Substitutions in a nanobody against proteasome subunit beta type-3

The target was proteasome subunit beta type-3 from Picea mariana, or possibly one domain of it: MSIFEYNGSALVAMVGKNCFAIASDRRLGVQLQTIATDFQRIFKIHDKLYVGLSGLATDVQTLYQRFAFRHKLYQLREERNMRPETFASLVSALLYEKRFGPYFCQPVIAGLGEDDKPFICTMDSIGAKELAKDFVVAGTAAESLYGACESMYKPDMEPEELFETISQALLSSIDRDCLSGWGGHVYVVSPNQVIERTLKGRMD

The starting binder was a nanobody, numbered sequentially rather than by an antibody convention: EVKLVESGGGLVQPGGSLRLSCAASGSTFSDLQMGWYRQTPGKQRDLVADIYKDGAAFYGDSVKGRFTISRDNTKNTVYLQMNSLKPEDTAVYYCYGLSLDLREYWGQGTQVTVSS

Predicted structure:
Amino acid sequence: MSIFEYNGSALVAMVGKNCFAIASDRRLGVQLQTIATDFQRIFKIHDKLYVGLSGLATDVQTLYQRFAFRHKLYQLREERNMRPETFASLVSALLYEKRFGPYFCQPVIAGLGEDDKPFICTMDSIGAKELAKDFVVAGTAAESLYGACESMYKPDMEPEELFETISQALLSSIDRDCLSGWGGHVYVVSPNQVIERTLKGRMD
Amino acid sequence: EVKLVESGGGLVQPGGSLRLSCAASGSTFSDLQMGWYRQTPGKQRDLVADIYKDGAAFYGDSVKGRFTISRDNTKNTVYLQMNSLKPEDTAVYYCYGLSLDLREYWGQGTQVTVSS
């Protein structure tokens, strides 16, 4: 079992019409043993920019702190928020700096760029970027997530439909991955609203 | 916990020089991003300069070439050497620190007045 599988995770982002969604599971585990069920993998960098961090949980917290610090310094110097493309390049550079002793983390970046154009991106652990027009996936559930997204995704979804689509892709995929689960957390971000919901994996 | 105290402000003629100091007490000064901001009445604070813990510096366009920021991590102090001062440099100058976990520290400010 690789170090990327030690904690387990499911992470997905999708592009809609002038919006994006990003979602993750909530499990913190040690191999097959679940330790917590409200673990945070998605972090807001600013109102129009979110990052999800899959992989080793201790690296998730460390990397978020570093990314948030660098974004804050940019805000102070430039007197504006980073665009998602700029943030993705920063993240890529920070990961590549440690290529010979890397963090065991794969980020997913989602945001609204110039003219509120949605942007999503994923990376390997040393910062090789993968851009997509539709969706990106990460975590131990990535193969199942990709399959669900391929089946369910449609271009130009409005925020409500995008929410339903990403939620079903997430929930169906964590059911097939013993290293992820316990429902999910979903953000759908458009220029004028944010939908934030906690998904339940059980009926009570 | 970090406390920042500025000193060195005052009245100076155009073309003159001043050196501001900011002494930090408490906490791990050497881990902070340090800098100087200034504010004139009725305007927003402007970044003057900041400096990484390793000494790399960044300057605002209006002061580049005239001001120099430096830090002495053994004395927990950051300095701003201001040369070729202009009336436009008249402001309250604030010392600023930013920790890795995004805690912000501000000094009380020191007045710099550049006039004949």

All structures and binding outcomes below were predicted by computer modelling, and none was measured.

The first mutant carried A57P in CDR2, where Ala57 made no lasting contact with the target. The predicted change in binding was an increase. Pro57 made no lasting contact either, so the interface did not explain the gain, although proline may have stiffened the loop in a useful shape. This mutant became the baseline.

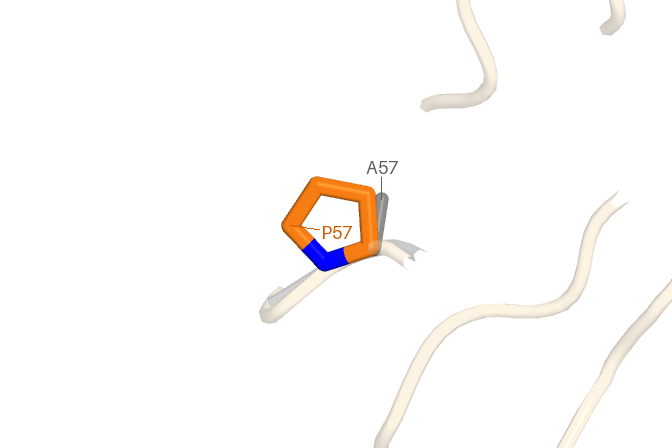
The A57P site, with the old side chain in gray and the new one in orange; target residues, blue in these close-ups, are too distant to appear here. Only one of the repeated predictions is pictured each time, with dashes for its possible hydrogen bonds; the discussion ignores those that don't recur across predictions.

D50W replaced a CDR2 aspartate that formed a salt bridge with the target's Arg77. The variant was predicted to bind less avidly than the baseline and was set aside. The nanobody took a different pose, with Trp50 against the target's Phe69. A bulky, neutral ring probably could not make up for the lost charge pair.

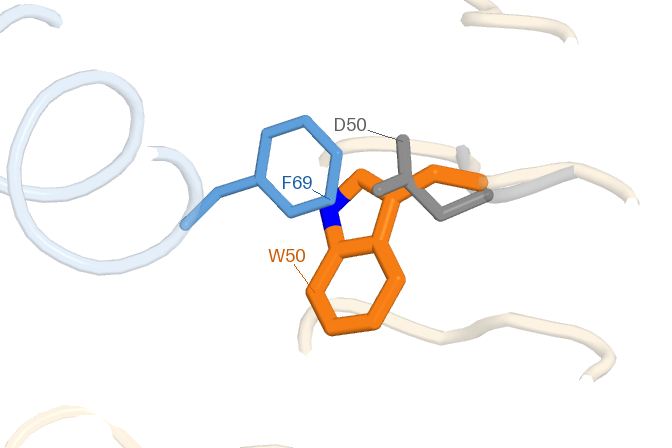
D50W near target Phe69, with the old binder laid onto the new pose.

D50E/F58L/L102Y altered Asp50 and Phe58 of CDR2, both on the target's Arg77, and Leu102 of CDR3, which lay against its Ala68, Phe69 and Lys72. Predicted binding was greatly reduced, and the baseline stood. No reliable pose emerged, and this mutant alone could not show which substitution was responsible.

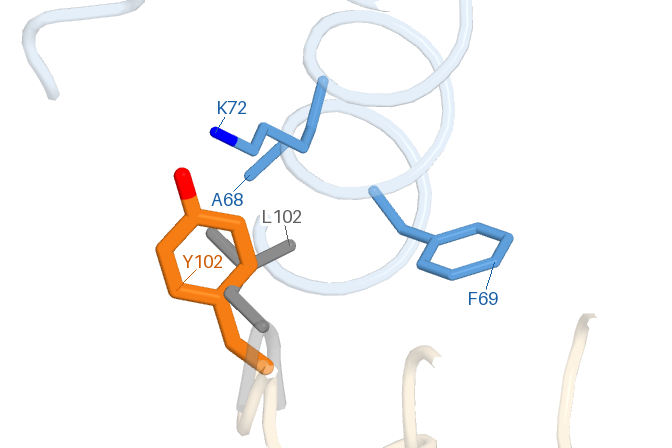
L102Y near target Ala68, Phe69 and Lys72, with the variant laid onto the earlier design's pose.

F58S removed the ring that rested on the target's Arg77. With this substitution, the nanobody was expected to bind far less readily, so Phe58 stayed. The model could no longer place the binder with confidence. An aromatic face can stack against arginine's flat, charged end, and serine was presumably too small to give such support.

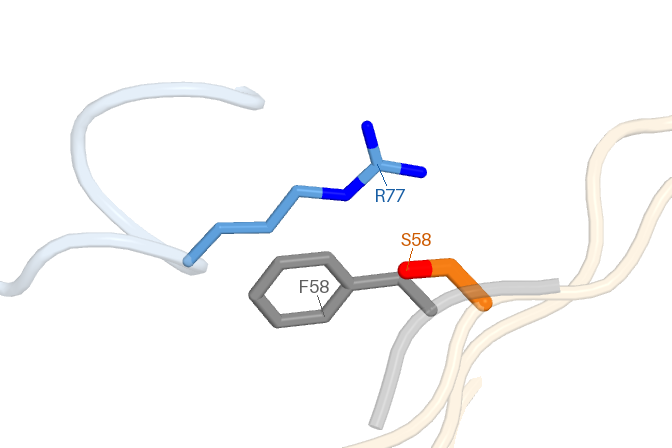
F58S beside target Arg77.

Y96I/S99G/E104A changed CDR3, where Tyr96 pressed on the target's Leu76, Ser99 grazed its Phe69, and Glu104 paired with its Lys72. The predicted change in binding was a large decrease, and the mutant was dropped. Its pose was uncertain. Lost packing, a lost salt bridge and the flexibility of glycine could each have contributed.

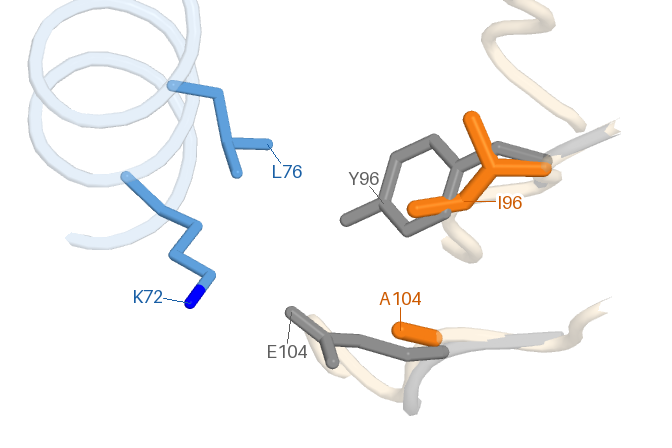
Y96I and E104A near target Lys72 and Leu76, with the variant laid onto the earlier design's pose.

G55E/S99N/L100S combined Gly55 of CDR2, which had no stable contact, with Ser99 and Leu100 of CDR3, which respectively brushed and packed against the target's Phe69. The variant was predicted to bind more avidly and became the baseline. Glu55 formed a salt bridge with the target's Arg70, while Asn99 only brushed Phe69 and Ser100 brushed Gln65 and Phe69. The binder's unchanged Asp101 gained a hydrogen bond to the target's Gln65. The new polar contacts plausibly outweighed the lost packing, but no single substitution could be credited.

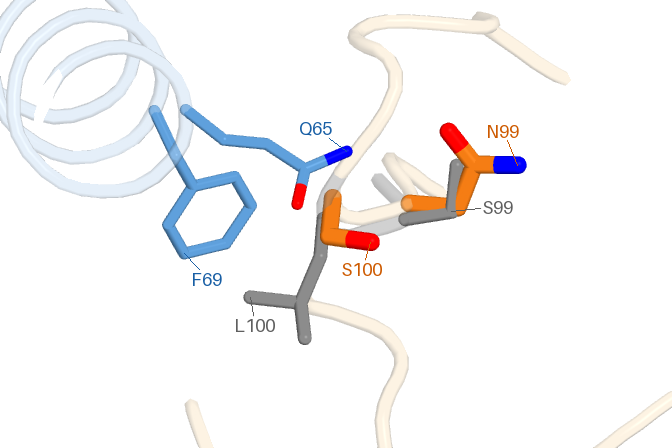
L100S and S99N beside target Gln65 and Phe69.

E55D/N99V/E104D shortened the glutamates paired with the target's Arg70 and Lys72 and replaced the asparagine at the edge of its Phe69. Binding after these substitutions was reduced in the model, and none was kept. Neither aspartate held a steady contact, and Val99 still only skimmed Phe69. The binder's Asp50 also lost its packing on Arg77, and Asp101 its bond to Gln65. Aspartate has glutamate's charge but is one carbon shorter, so insufficient reach was a likely factor.

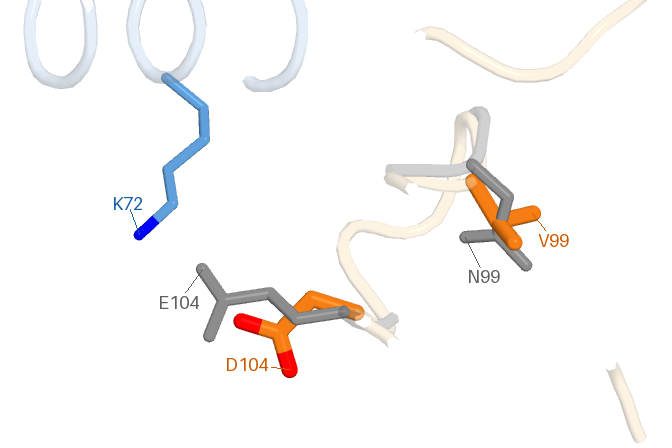
E104D and N99V, with target Lys72.

L102F enlarged the CDR3 residue lying against the target's Ala68, Phe69 and Lys72. The nanobody was now expected to bind less readily, and Leu102 was retained. Phe102 touched the same residues, but the hydrogen bond from the binder's Asp101 to the target's Gln65 disappeared. The larger ring may have nudged the loop out of position.

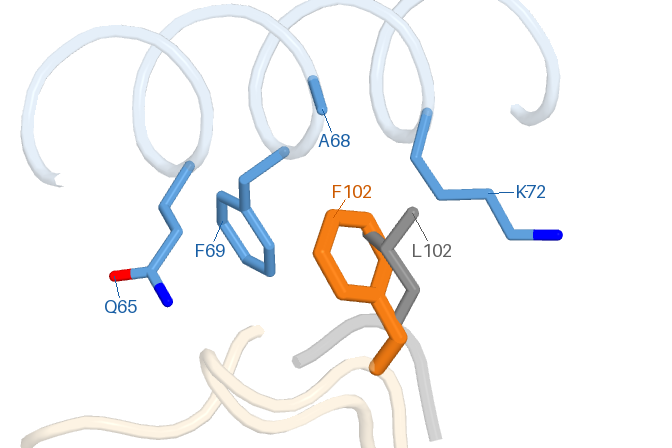
L102F among target Gln65, Ala68, Phe69 and Lys72.

A56D put a negative charge in CDR2, where Ala56 only grazed the target's Arg77. The model predicted essentially no change in binding, and the baseline stood. Asp56 likewise grazed Arg77 without forming a salt bridge, suggesting that it was poorly placed to exploit the opposite charge.

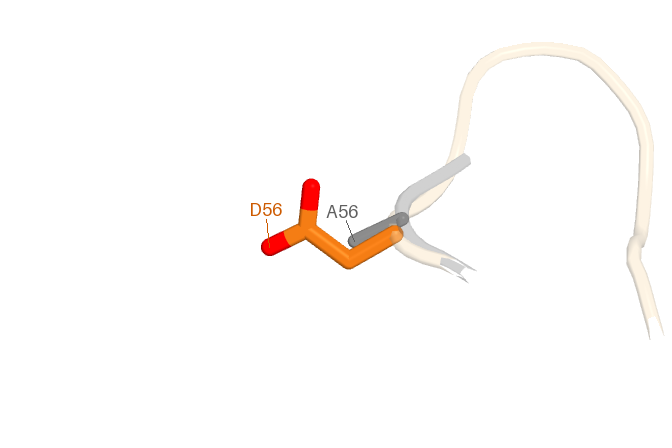
The A56D site, with no target residue near enough to be drawn.

Q33I/S100V/L102Y changed Gln33 of CDR1, which rested on the target's Leu73, along with Ser100 at the fringe of Gln65 and Phe69, and Leu102 on Ala68, Phe69 and Lys72. The variant was predicted to bind far less avidly and was discarded. Ile33 packed on Phe69 and Leu73, Val100 packed on Phe69, and Tyr102 kept leucine's partners while adding a hydrogen bond to the Phe69 backbone. The binder's Asp101, however, lost its bond to Gln65. This echoed L102F and cast suspicion on the ring at 102, though the contacts did not account for so large a fall.

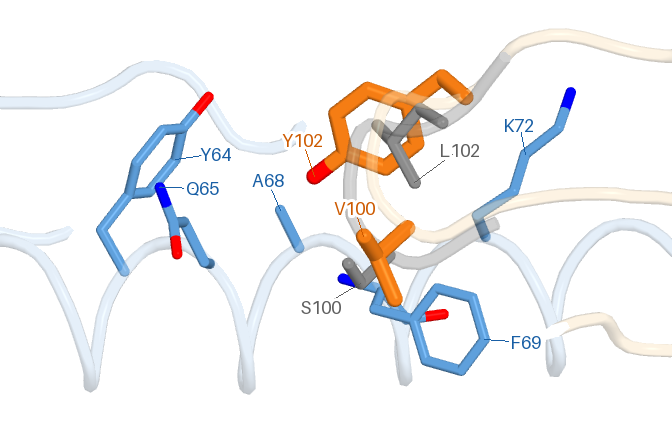
L102Y and S100V near target Tyr64, Gln65, Ala68, Phe69 and Lys72.

N99S/S100Y/D101L rebuilt a stretch of CDR3 in which Asn99 and Ser100 lightly touched the target and Asp101 hydrogen-bonded to its Gln65. Predicted binding was about unchanged, and the baseline was kept. Ser99 remained at the margin of the target's Phe69, Tyr100 packed on Gln65 and Phe69, and Leu101 packed on Gln65. The added packing may have compensated for the hydrogen bond, which was evidently replaceable.

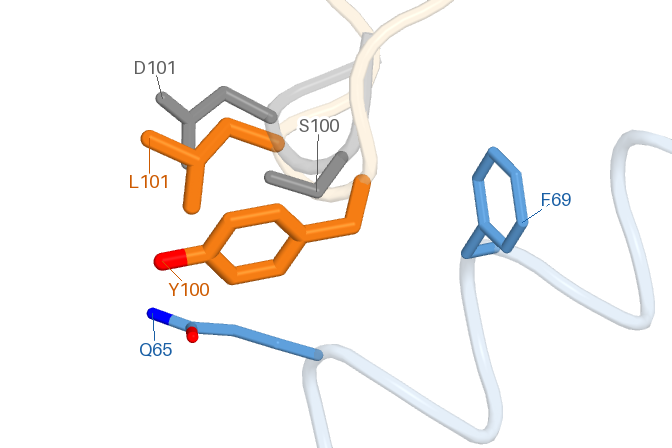
S100Y and D101L beside target Gln65 and Phe69.

F58L, this time alone, exchanged the ring on the target's Arg77 for a branched aliphatic side chain. The nanobody was expected to bind far less readily, and the substitution was rejected. As with serine, no dependable pose was found. Hydrophobicity alone therefore seemed insufficient here, and F58L could have been enough to explain the result for D50E/F58L/L102Y.

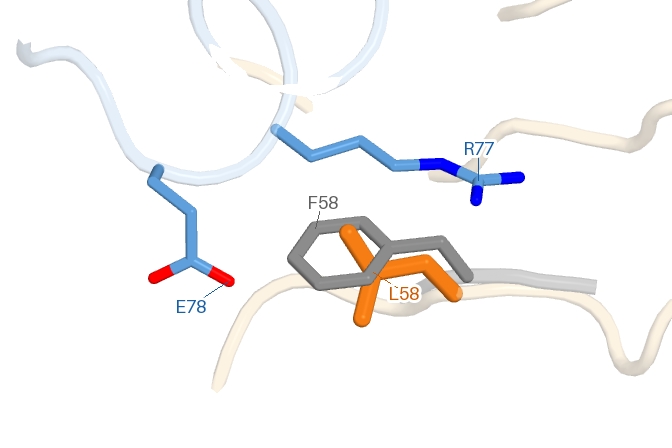
F58L near target Arg77 and Glu78.

F58Y added a hydroxyl to the same ring on the target's Arg77. The predicted change in binding was negligible, so Phe58 remained. Tyr58 preserved the packing and added a hydrogen bond to the Arg77 backbone. The aromatic face appeared to be what mattered, with the new bond perhaps only repaying the water that the hydroxyl gave up.

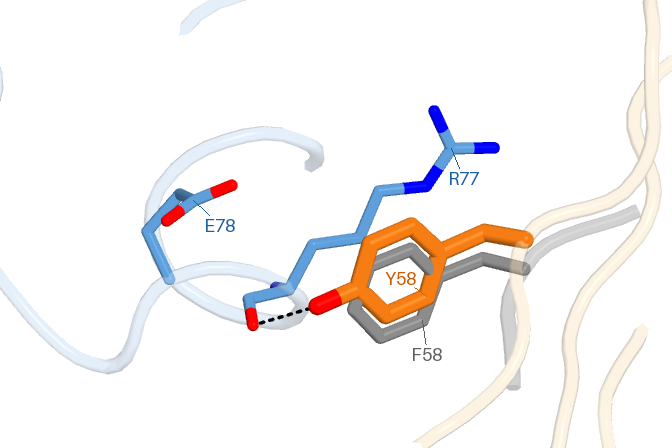
F58Y near target Arg77 and Glu78.

Q33L replaced the polar CDR1 side chain resting on the target's Leu73. The variant was predicted to bind more avidly and became the baseline. Leu33 kept the same partner, probably offering it a better nonpolar match than an amide could. Isoleucine had been tried here only alongside other substitutions, so its own effect remained unknown.

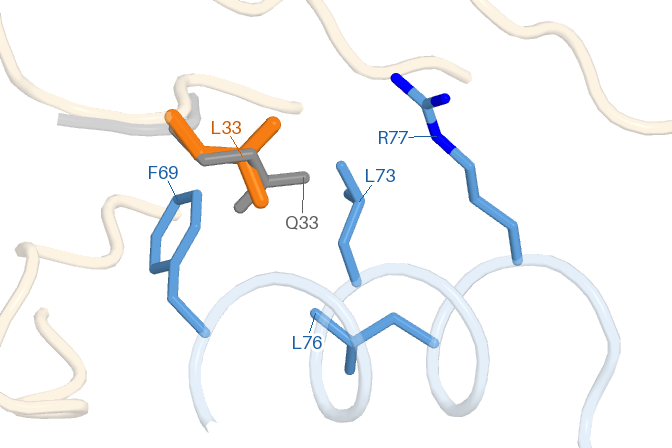
Q33L near target Phe69, Leu73, Leu76 and Arg77.

F58Y was then made in the Leu33 baseline, where Phe58 still lay on the target's Arg77. Modelled binding was about the same, and the substitution was not adopted. Tyr58 again packed on Arg77 and bonded to its backbone, supporting the view that either ring served.

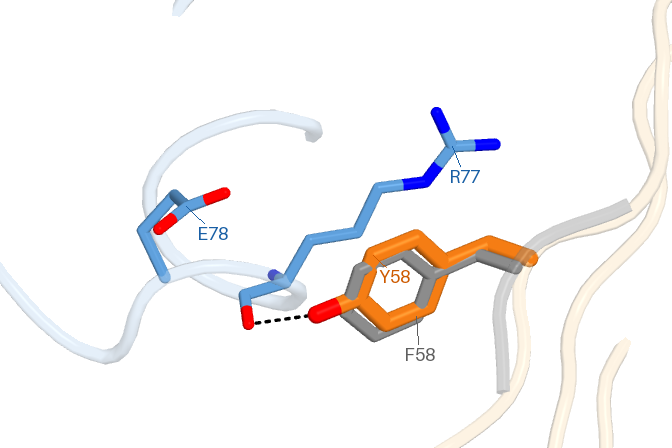
F58Y in the Leu33 background, near target Arg77 and Glu78.

Y96I, on its own, replaced the CDR3 tyrosine that pressed on the target's Leu76. The nanobody was expected to bind less readily, so Tyr96 stayed. Ile96 made no persistent contact, probably because it was too short. The loss was milder than for Y96I/S99G/E104A, hinting that the other substitutions had also mattered there, although the baselines differed.

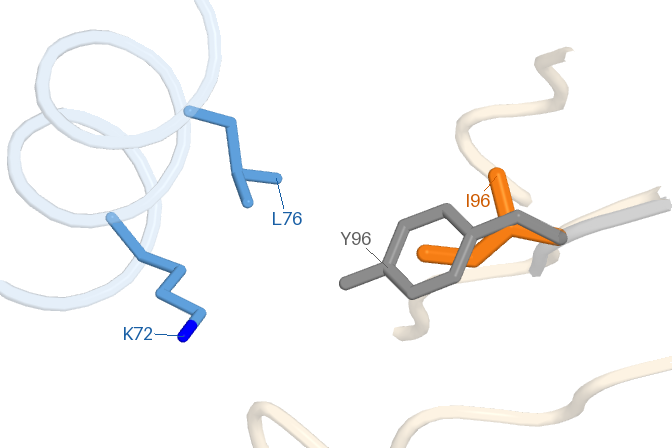
Y96I near target Lys72 and Leu76.

E55D/F58D/S100E altered Glu55, paired with the target's Arg70, Phe58, lying on its Arg77, and Ser100, at the edge of its Gln65 and Phe69. The predicted change in binding was a large decrease, and the baseline stood. Asp55 merely grazed Arg70, Asp58 touched Arg77 without a salt bridge, and Glu100 stayed peripheral. Shorter reach at 55 and the missing ring at 58 both fitted earlier results, but their shares could not be separated.

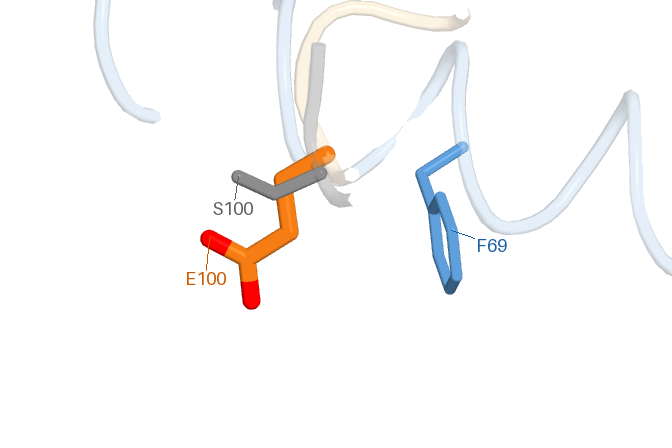
S100E beside target Phe69.

The best design overall was Q33L/G55E/A57P/S99N/L100S, which had a confidently modelled interface and was predicted to bind far better than the starting nanobody: EVKLVESGGGLVQPGGSLRLSCAASGSTFSDLLMGWYRQTPGKQRDLVADIYKDEAPFYGDSVKGRFTISRDNTKNTVYLQMNSLKPEDTAVYYCYGLNSDLREYWGQGTQVTVSS

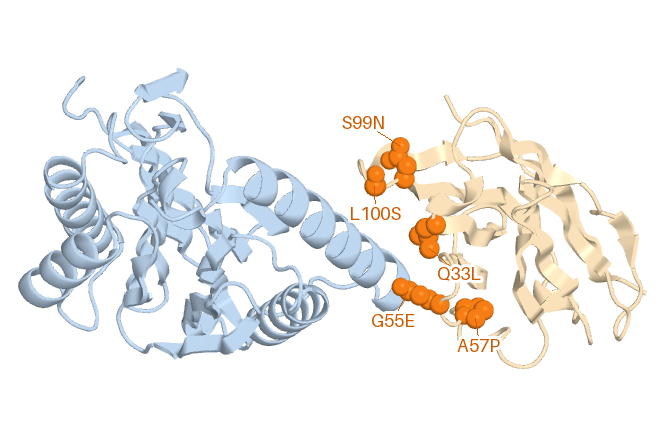
The final complex, with the target in pale blue, the binder in pale orange and the side chains that differ from the start as orange spheres.

The predictions favored a binder that covered the nonpolar residues of the target's helical surface from Gln65 to Arg77 and matched its positive charges. Target Arg77 was best served by Asp50 and an aromatic ring, phenylalanine or tyrosine, at binder position 58, with framework Leu47 alongside. Target Arg70 and Lys72 paired with the long acidic side chains of Glu55 and Glu104. On the binder, Leu33 covered Leu73, Tyr96 reached Leu76, and Tyr52, Leu98 and Leu102 gathered around Phe69. Pro57 was favored despite making no steady contact, while positions 56 and 99 to 101 tolerated some variation.

The predictions argued against losing the ring at 58, placing tryptophan at 50, shortening Tyr96 or putting an aromatic residue at 102. Shortening the glutamates also looked unfavorable, though it was tried only in combination. Extra contacts did not in themselves improve predicted binding, which seemed to depend on side chains of suitable shape and reach.